The surface that this binder covered was a mostly helical face of an HTH luxR-type domain-containing protein from Comamonas testosteroni. At its centre lay an oily patch of phenylalanine, proline and methionine side chains, and around the rim stood several arginines and a lysine.

The target's sequence: MLRERFKSLTPREFEALRYYVRGGSLAEIAERLNRSIKTVGSQKMTAMRKLEAKSNQELMAFCLNSGMFHQ

The starting design, a minibinder of 86 residues: SEEELLKIAEEIIKEVAKGRTLDQLDKTVEEVKEKFKERIEKEEGKILSDEEIDEVWEDIFPFTIMMVLRVEEKNEKELEAKKKNQ

The predicted pose of the binder on its target:
């Protein structure tokens, strides 16, 4: 179920989530990726909708439990 | 198996993403998929349809993306270090 939801994410949505999981604020992520805060926020929000995460805490839990955001 | 497929993808990523940066992420992923298709067709001894390849690719897609991200980020850090030494 959760693994299937990750299949719908785009590469750029994975990119944004990767930095978010590492503790980055939207502003820090935007600077790192050379994008506007608005664009990064949209990418994160879209990823949250696709994963059906209802909060930042739930989003973080989904990413960490997936096993994809670890080395 | 999934582990075997991921090992194949990892080998291809090391080749395709060599020296690339995160601005090339989408292009790198497309090229990895094409080489992955070629590798699987060679192992199966037949030409696979787009649907057949998409099914196999879909199973490993999230992990493949994360591997590309790690490699291209590493490449960016190495290039930044070289610029600071100039």
């Amino acid at each position: 179920m959760l693994r299937e939801r990750f299949k719908s994410l785009t590469p750029r949505e994975f990119e944004a989530l990767r930095y978010y999981v590492r503790g980055g604020s939207l502003a820090e992520i935007a600077e790192r990726l050379n994008r506007s805060i608005k664009t990064v926020g949209s990418q994160k929000m879209t990823a949250m909708r696709k994963l059906e995460a209802k909060s930042n805490q739930e989003l973080m839990a989904f990413c960490l439990n997936s096993g994809m955001f670890h080395q | 198996s999934e582990e075997e497929l991921l090992k194949i993808a990892e080998e291809i990523i090391k080749e395709v993403a060599k020296g690339r940066t995160l601005d090339q992420l989408d292009k790198t992923v497309e090229e990895v998929k094409e080489k992955f298709k070629e590798r699987i067709e060679k192992e199966e001894g037949k030409i696979l349809s787009d649907e057949e390849i998409d099914e196999v690719w879909e199973d490993i897609f999230p992990f493949t993306i994360m591997m590309v991200l790690r490699v291209e980020e590493k490449n960016e850090k190495e290039l930044e270090a070289k610029k600071k030494n100039q």

Every structure and every effect on binding described here was computed, and none was measured.

The binder's third helix laid Phe61, Pro62, Phe63, Ile65, Met66 and Leu69 across the patch, around the target's Pro11, Phe14 and Met68. Its second helix and the preceding loop met the target's Arg12, while acidic side chains paired with the basic rim. This design was our first baseline, the best so far, against which a variant was judged.

We began with glutamine in place of the binder's Asp26 and tryptophan in place of Ile65. Predicted affinity fell sharply. Asp26 had formed a salt bridge with the target's Arg12, and Ile65 had rested against its Pro11 and Phe14. The variant could not be placed reliably on the target. Lost charge or excess bulk could be responsible, and the two could not be separated.

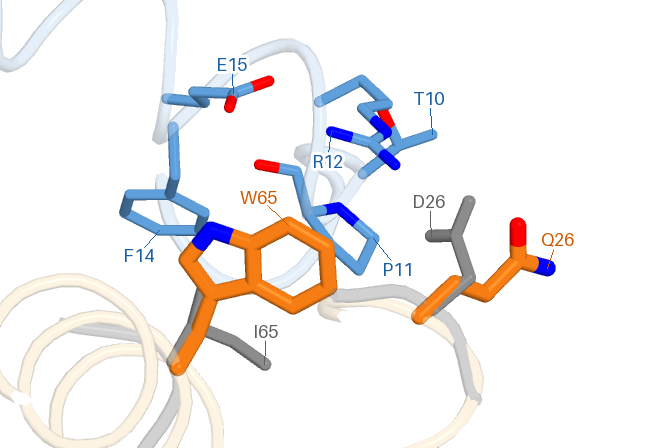
Trp65 and Gln26 laid onto the baseline pose near Pro11, Arg12 and Phe14, with old side chains gray, new ones orange and target residues blue. The close-ups each come from a single predicted structure, whose polar contacts are dashed; a bond that most other predictions lack is treated as absent in the text.

Tryptophans in place of both Leu22 and Asp23 were predicted to be very harmful. These loop residues had hydrogen-bonded through their backbone to the target's Arg12, and no dependable complex emerged without them. Two large rings may have distorted the loop that presented those backbone atoms.

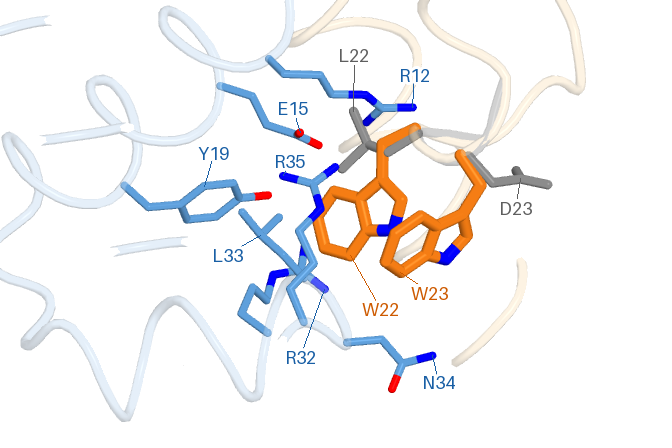
Trp22 and Trp23 laid onto the baseline pose, near the target's Arg12, Glu15 and Tyr19.

Serine in place of Leu22, on its own, was also predicted to weaken binding greatly, and the binder's position became uncertain. Serine has the same backbone to offer the target's Arg12, so the contacts did not explain this. Perhaps leucine's side chain helped hold the loop in shape.

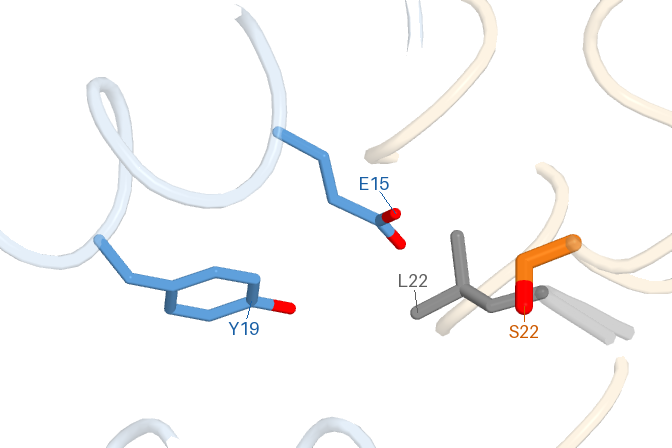
Serine in place of Leu22, with the target's Glu15 and Tyr19.

With phenylalanine in place of Pro62 and tyrosine in place of Glu76, predicted affinity dropped steeply. Pro62 had nestled among the target's Phe6, Lys7, Phe14 and Met68, and Glu76 had paired with its Arg32. No convincing arrangement remained. A large ring may not fit where compact proline sat, though the lost salt bridge could have contributed.

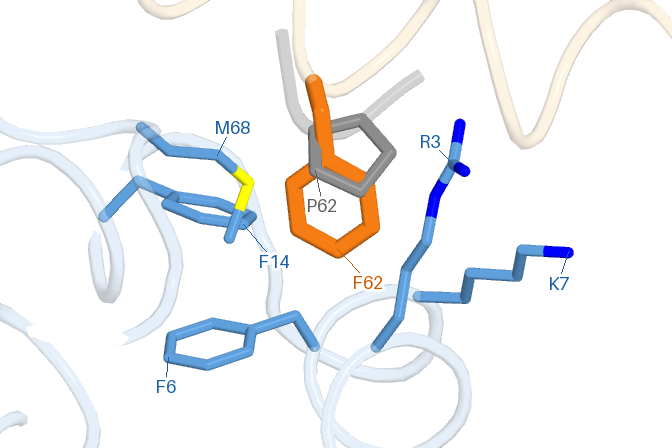
Phe62 laid onto the baseline pose, among the target's Phe6, Lys7, Phe14 and Met68.

The next variant put tyrosine in place of Asp26 and glutamine in place of Glu73, and was predicted to be severely harmful. Besides Asp26's bridge to the target's Arg12, it gave up Glu73's bridges to Arg18, Arg22 and Arg32; that glutamate had also hydrogen-bonded to the target's Tyr19. Removing two acids from an arginine-rich surface plausibly explained why no trustworthy complex appeared.

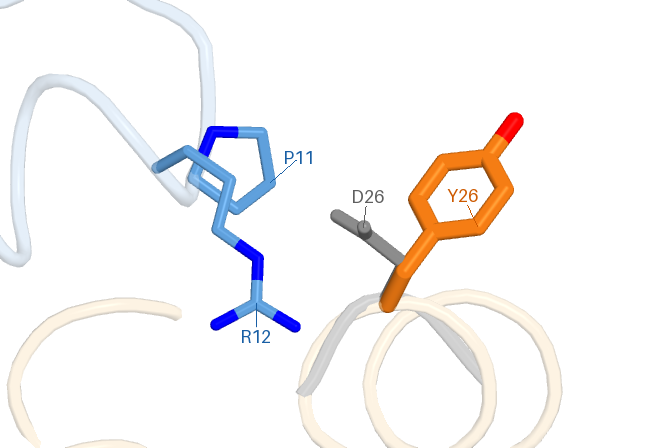
Tyr26 laid onto the baseline pose, beside the target's Pro11 and Arg12.

Glutamate in place of Asp26 was predicted to be harmless, though no help. The longer side chain kept the salt bridge with the target's Arg12 and also lay against it. That suggested some freedom in length while the charge was preserved. The baseline kept its aspartate.

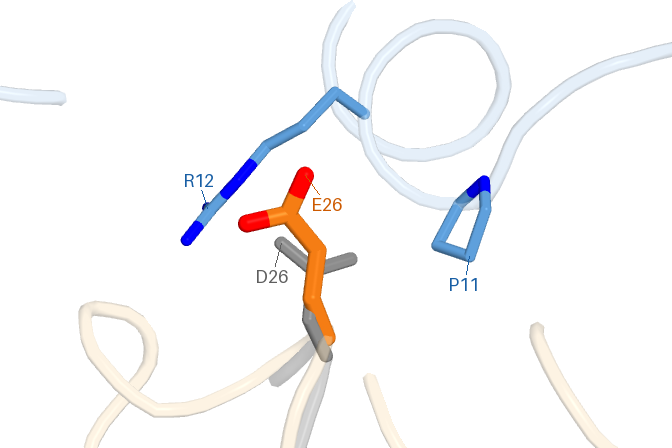
Glutamate in place of Asp26, with the target's Pro11 and Arg12.

Glutamine in place of Glu58, together with tyrosine in place of Phe63, left predicted affinity about level. Position 58 only grazed the target's Lys7 either way, and tyrosine leaned on the target's Met68 as phenylalanine had. The added hydroxyl apparently had little to do, and neither swap was kept.

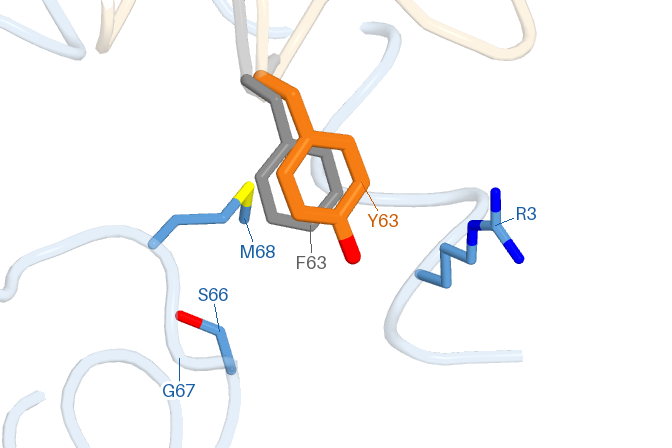
Tyrosine in place of Phe63, near the target's Ser66, Gly67 and Met68.

Glutamine in place of Glu58 came up again, now with tyrosine in place of Met66, and binding was predicted to weaken drastically. Met66 had fitted among the target's Phe14, Arg18, Met68 and Phe69; the variant had no reliable placement. Since Gln58 had just been tolerated, suspicion fell on the rigid ring replacing a flexible chain.

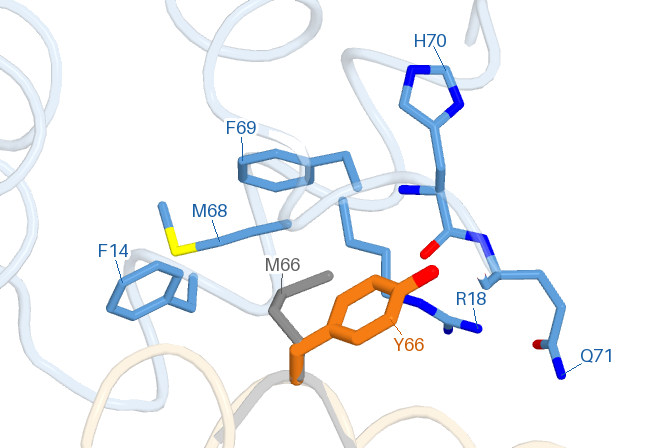
Tyr66 laid onto the baseline pose, among the target's Phe14, Arg18, Met68 and Phe69.

Lysine in place of Glu58 made no real difference to predicted affinity. It lay against the target's Lys7, and the binder's Phe61 picked up a contact there too. Even reversing the charge hardly mattered, probably because this position sat at the edge of the interface. The baseline stood.

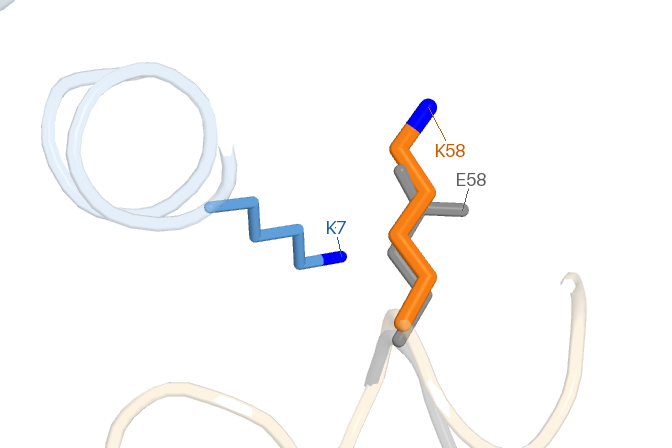
Lysine in place of Glu58, beside the target's Lys7.

Then came glutamine in place of Glu58 with aspartate in place of Arg70, a pair predicted to strengthen binding. Gln58 still only brushed the target's Lys7. Arg70 had hydrogen-bonded to the backbone of the target's Met68, whereas Asp70 formed a salt bridge with its Arg18. A like-charge encounter between the binder's Lys77 and the target's Arg22 also disappeared. An acid facing the basic rim was the likelier explanation, although the swaps came together. Both were carried into the new baseline.

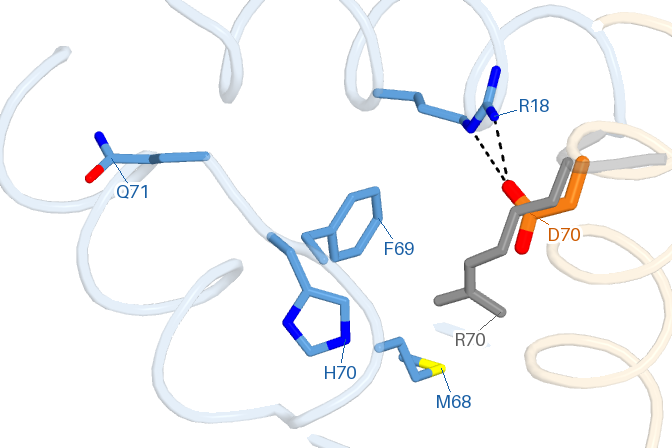
Aspartate in place of Arg70, with the target's Arg18, Met68 and Phe69.

Tryptophan in place of Met66 was predicted to be very harmful. Methionine's fit among the target's Phe14, Arg18, Met68 and Phe69 gave way to an uncertain complex. Tryptophan is amply hydrophobic, so size and shape were the probable obstacles.

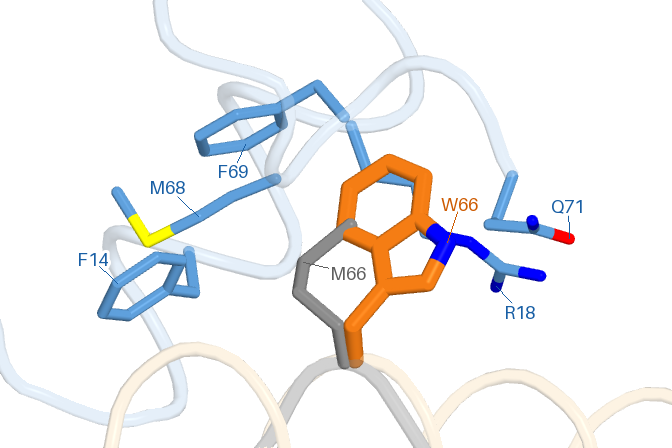
Tryptophan in place of Met66, with the target's Phe14, Arg18, Met68 and Phe69.

Predicted affinity fell with arginine in place of Glu76. In the current baseline, the glutamate no longer held any steady contact with the target. Arginine reached the target's Arg32 and lay against it, bringing two positive charges together, and repulsion presumably outweighed the added contact.

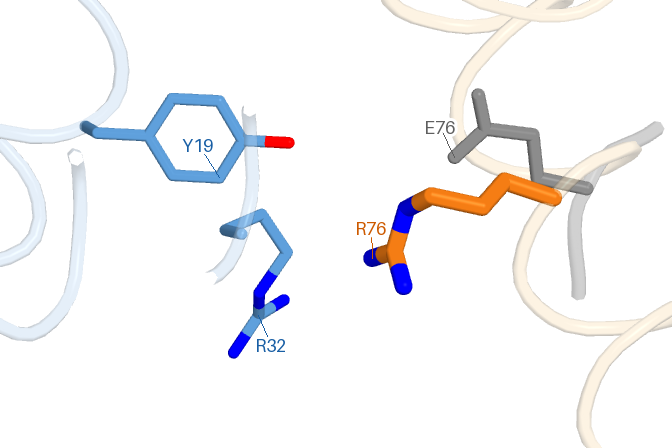
Arginine in place of Glu76, near the target's Tyr19 and Arg32.

Alanine in place of Asp70 was predicted to weaken binding. The salt bridge to the target's Arg18 shrank to a glancing touch, and the binder's Lys77 was again close to the target's Arg22. This single swap supported the idea that the aspartate itself was contributing.

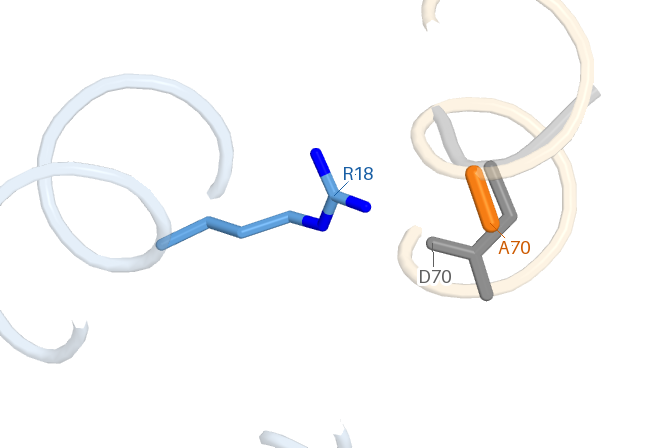
Alanine in place of Asp70, beside the target's Arg18.

For asparagine in place of Leu69, the predicted loss of affinity was large. Leucine had covered the target's Phe14 and lain along its Glu15 and Arg18, and the variant found no dependable seat. A shorter, polar amide was probably a poor cover for that aromatic ring.

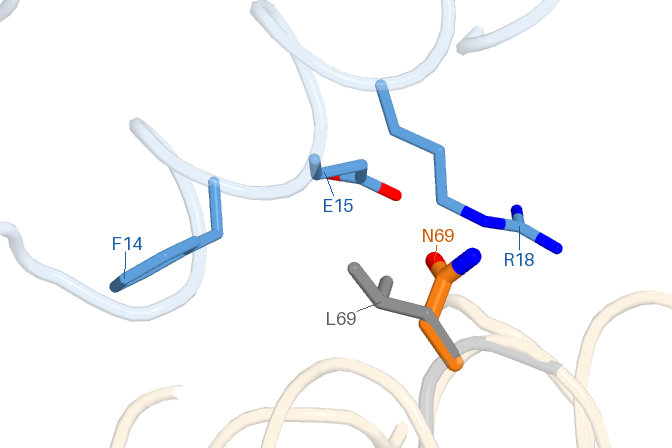
Asn69 laid onto the baseline pose, with the target's Phe14, Glu15 and Arg18.

Tyrosine in place of Phe61 was predicted to be very helpful. Phenylalanine had rested on the target's Pro11. Tyrosine instead lay against its Lys7 and Phe14 and made a hydrogen bond to the backbone of Leu9. The new hydroxyl seemed to anchor the ring to a polar partner while preserving hydrophobic contact, something it had not done at position 63. This variant became the baseline.

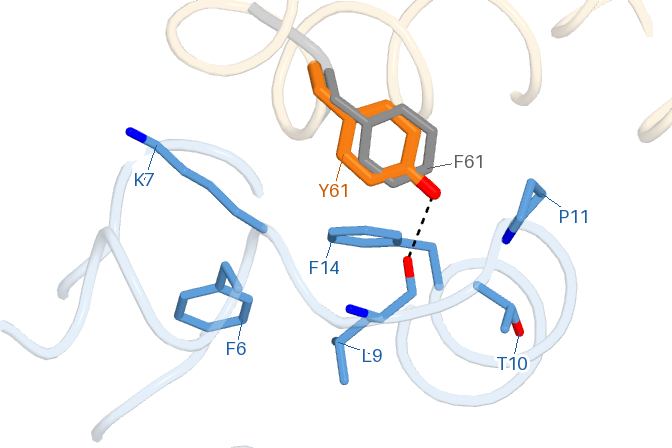
Tyrosine in place of Phe61, with the target's Lys7, Leu9, Pro11 and Phe14.

Tyrosine in place of Met66, this time alone, sent predicted affinity far down. The ring kept contact with the target's Met68, and both touched and hydrogen-bonded to its His70, but methionine's contacts with Phe14, Arg18 and Phe69 were gone. As with the earlier aromatic swaps here, the ring apparently could not occupy methionine's space, and a new hydrogen bond did not compensate.

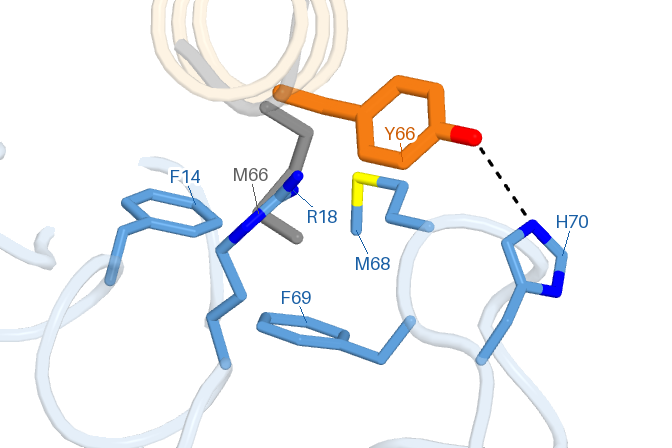
Tyrosine in place of Met66, with the target's Phe14, Met68, Phe69 and His70.

Glutamate in place of Asp70, combined with glutamine in place of Glu73, was predicted to be harmful. Glu70 kept the charge but only skimmed the target's Arg18. Gln73 retained the hydrogen bond to the target's Tyr19, while the salt bridges to Arg18 and Arg22 became hydrogen bonds. Both swaps thus gave up charge pairing, and either could have caused the decline.

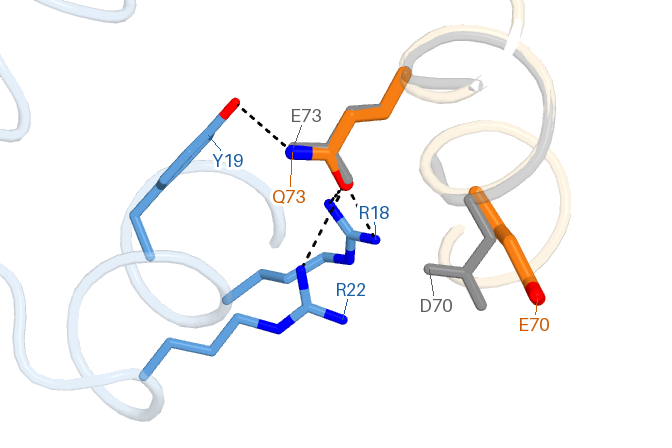
Glu70 and Gln73 in place of Asp70 and Glu73, facing the target's Arg18, Tyr19 and Arg22.

Arginine in place of Lys33 left predicted binding essentially unchanged. Neither side chain, on the binder's second helix, made a lasting contact with the target, and the charge was the same. The swap was not kept.

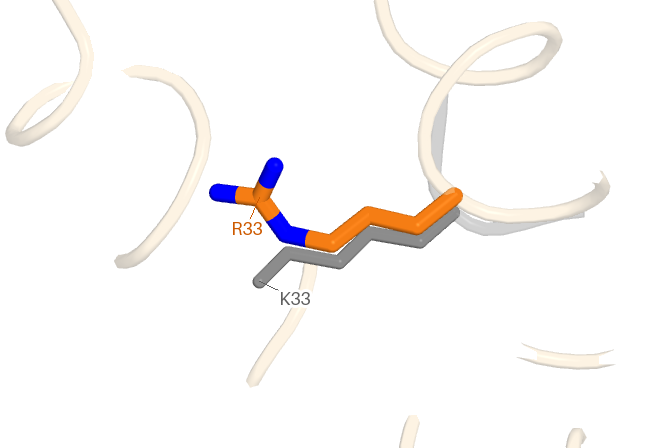
Arginine in place of Lys33, with no target residue close enough to be drawn.

With alanines in place of Leu25 and Lys77, predicted affinity fell a long way. Ala77 removed the like-charge encounter with the target's Arg22, but Ala25 lost leucine's contacts with its Pro11, Arg12 and Glu15. The binder's Leu22 also lost its backbone hydrogen bond to Arg12, and Val29 its contact with Pro11. That wider loosening pointed to Leu25, although neither swap was tested alone.

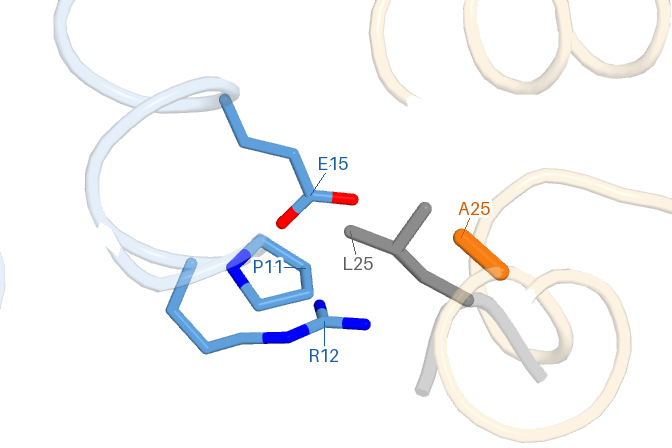
Alanine in place of Leu25, with the target's Pro11, Arg12 and Glu15.

The best design overall was therefore the baseline carrying Gln58, Tyr61 and Asp70. It was predicted to bind far more strongly than the start, with a confidently modelled interface.

Its sequence: SEEELLKIAEEIIKEVAKGRTLDQLDKTVEEVKEKFKERIEKEEGKILSDEEIDEVWQDIYPFTIMMVLDVEEKNEKELEAKKKNQ

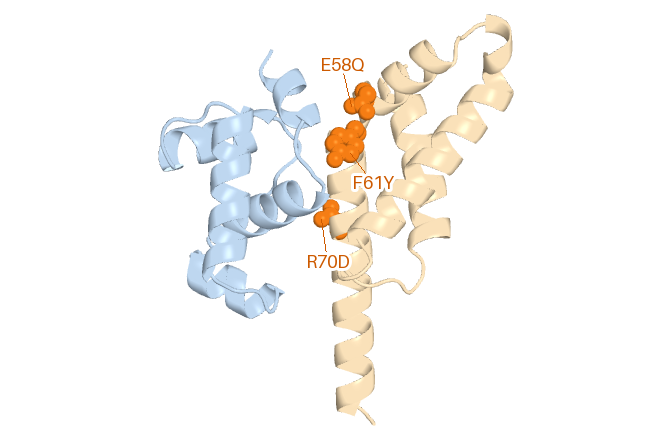
The whole final complex, with the target pale blue, the binder pale orange and the side chains changed from the start as orange spheres.

So what did this target want from a binder? The predictions favored a closely fitted hydrophobic core around the target's Phe14, with flexible methionine at binder position 66 and leucine at 69. Compact Pro62, Ile65 and Leu25 also carried the interface, though they were only changed alongside other residues. At 61, the preference was for tyrosine, whose hydroxyl could reach the target's backbone.

Around the rim, the predictions favored acids: aspartate at 70 facing the target's Arg18, glutamate at 73 facing Arg18 and Arg22, and either acid at 26 facing Arg12, with the evidence for needing charge at 26 and 73 coming from paired swaps. The binder's Asp59 paired with the target's Lys7 but was never varied. Leu22 was best left in its loop, while positions 33, 58 and 63 tolerated the swaps tried. What the predictions warned against was a bulky ring at 66, and possibly at 62 or 65, a small polar residue at 22 or 69, and positive charge aimed at the target's arginines.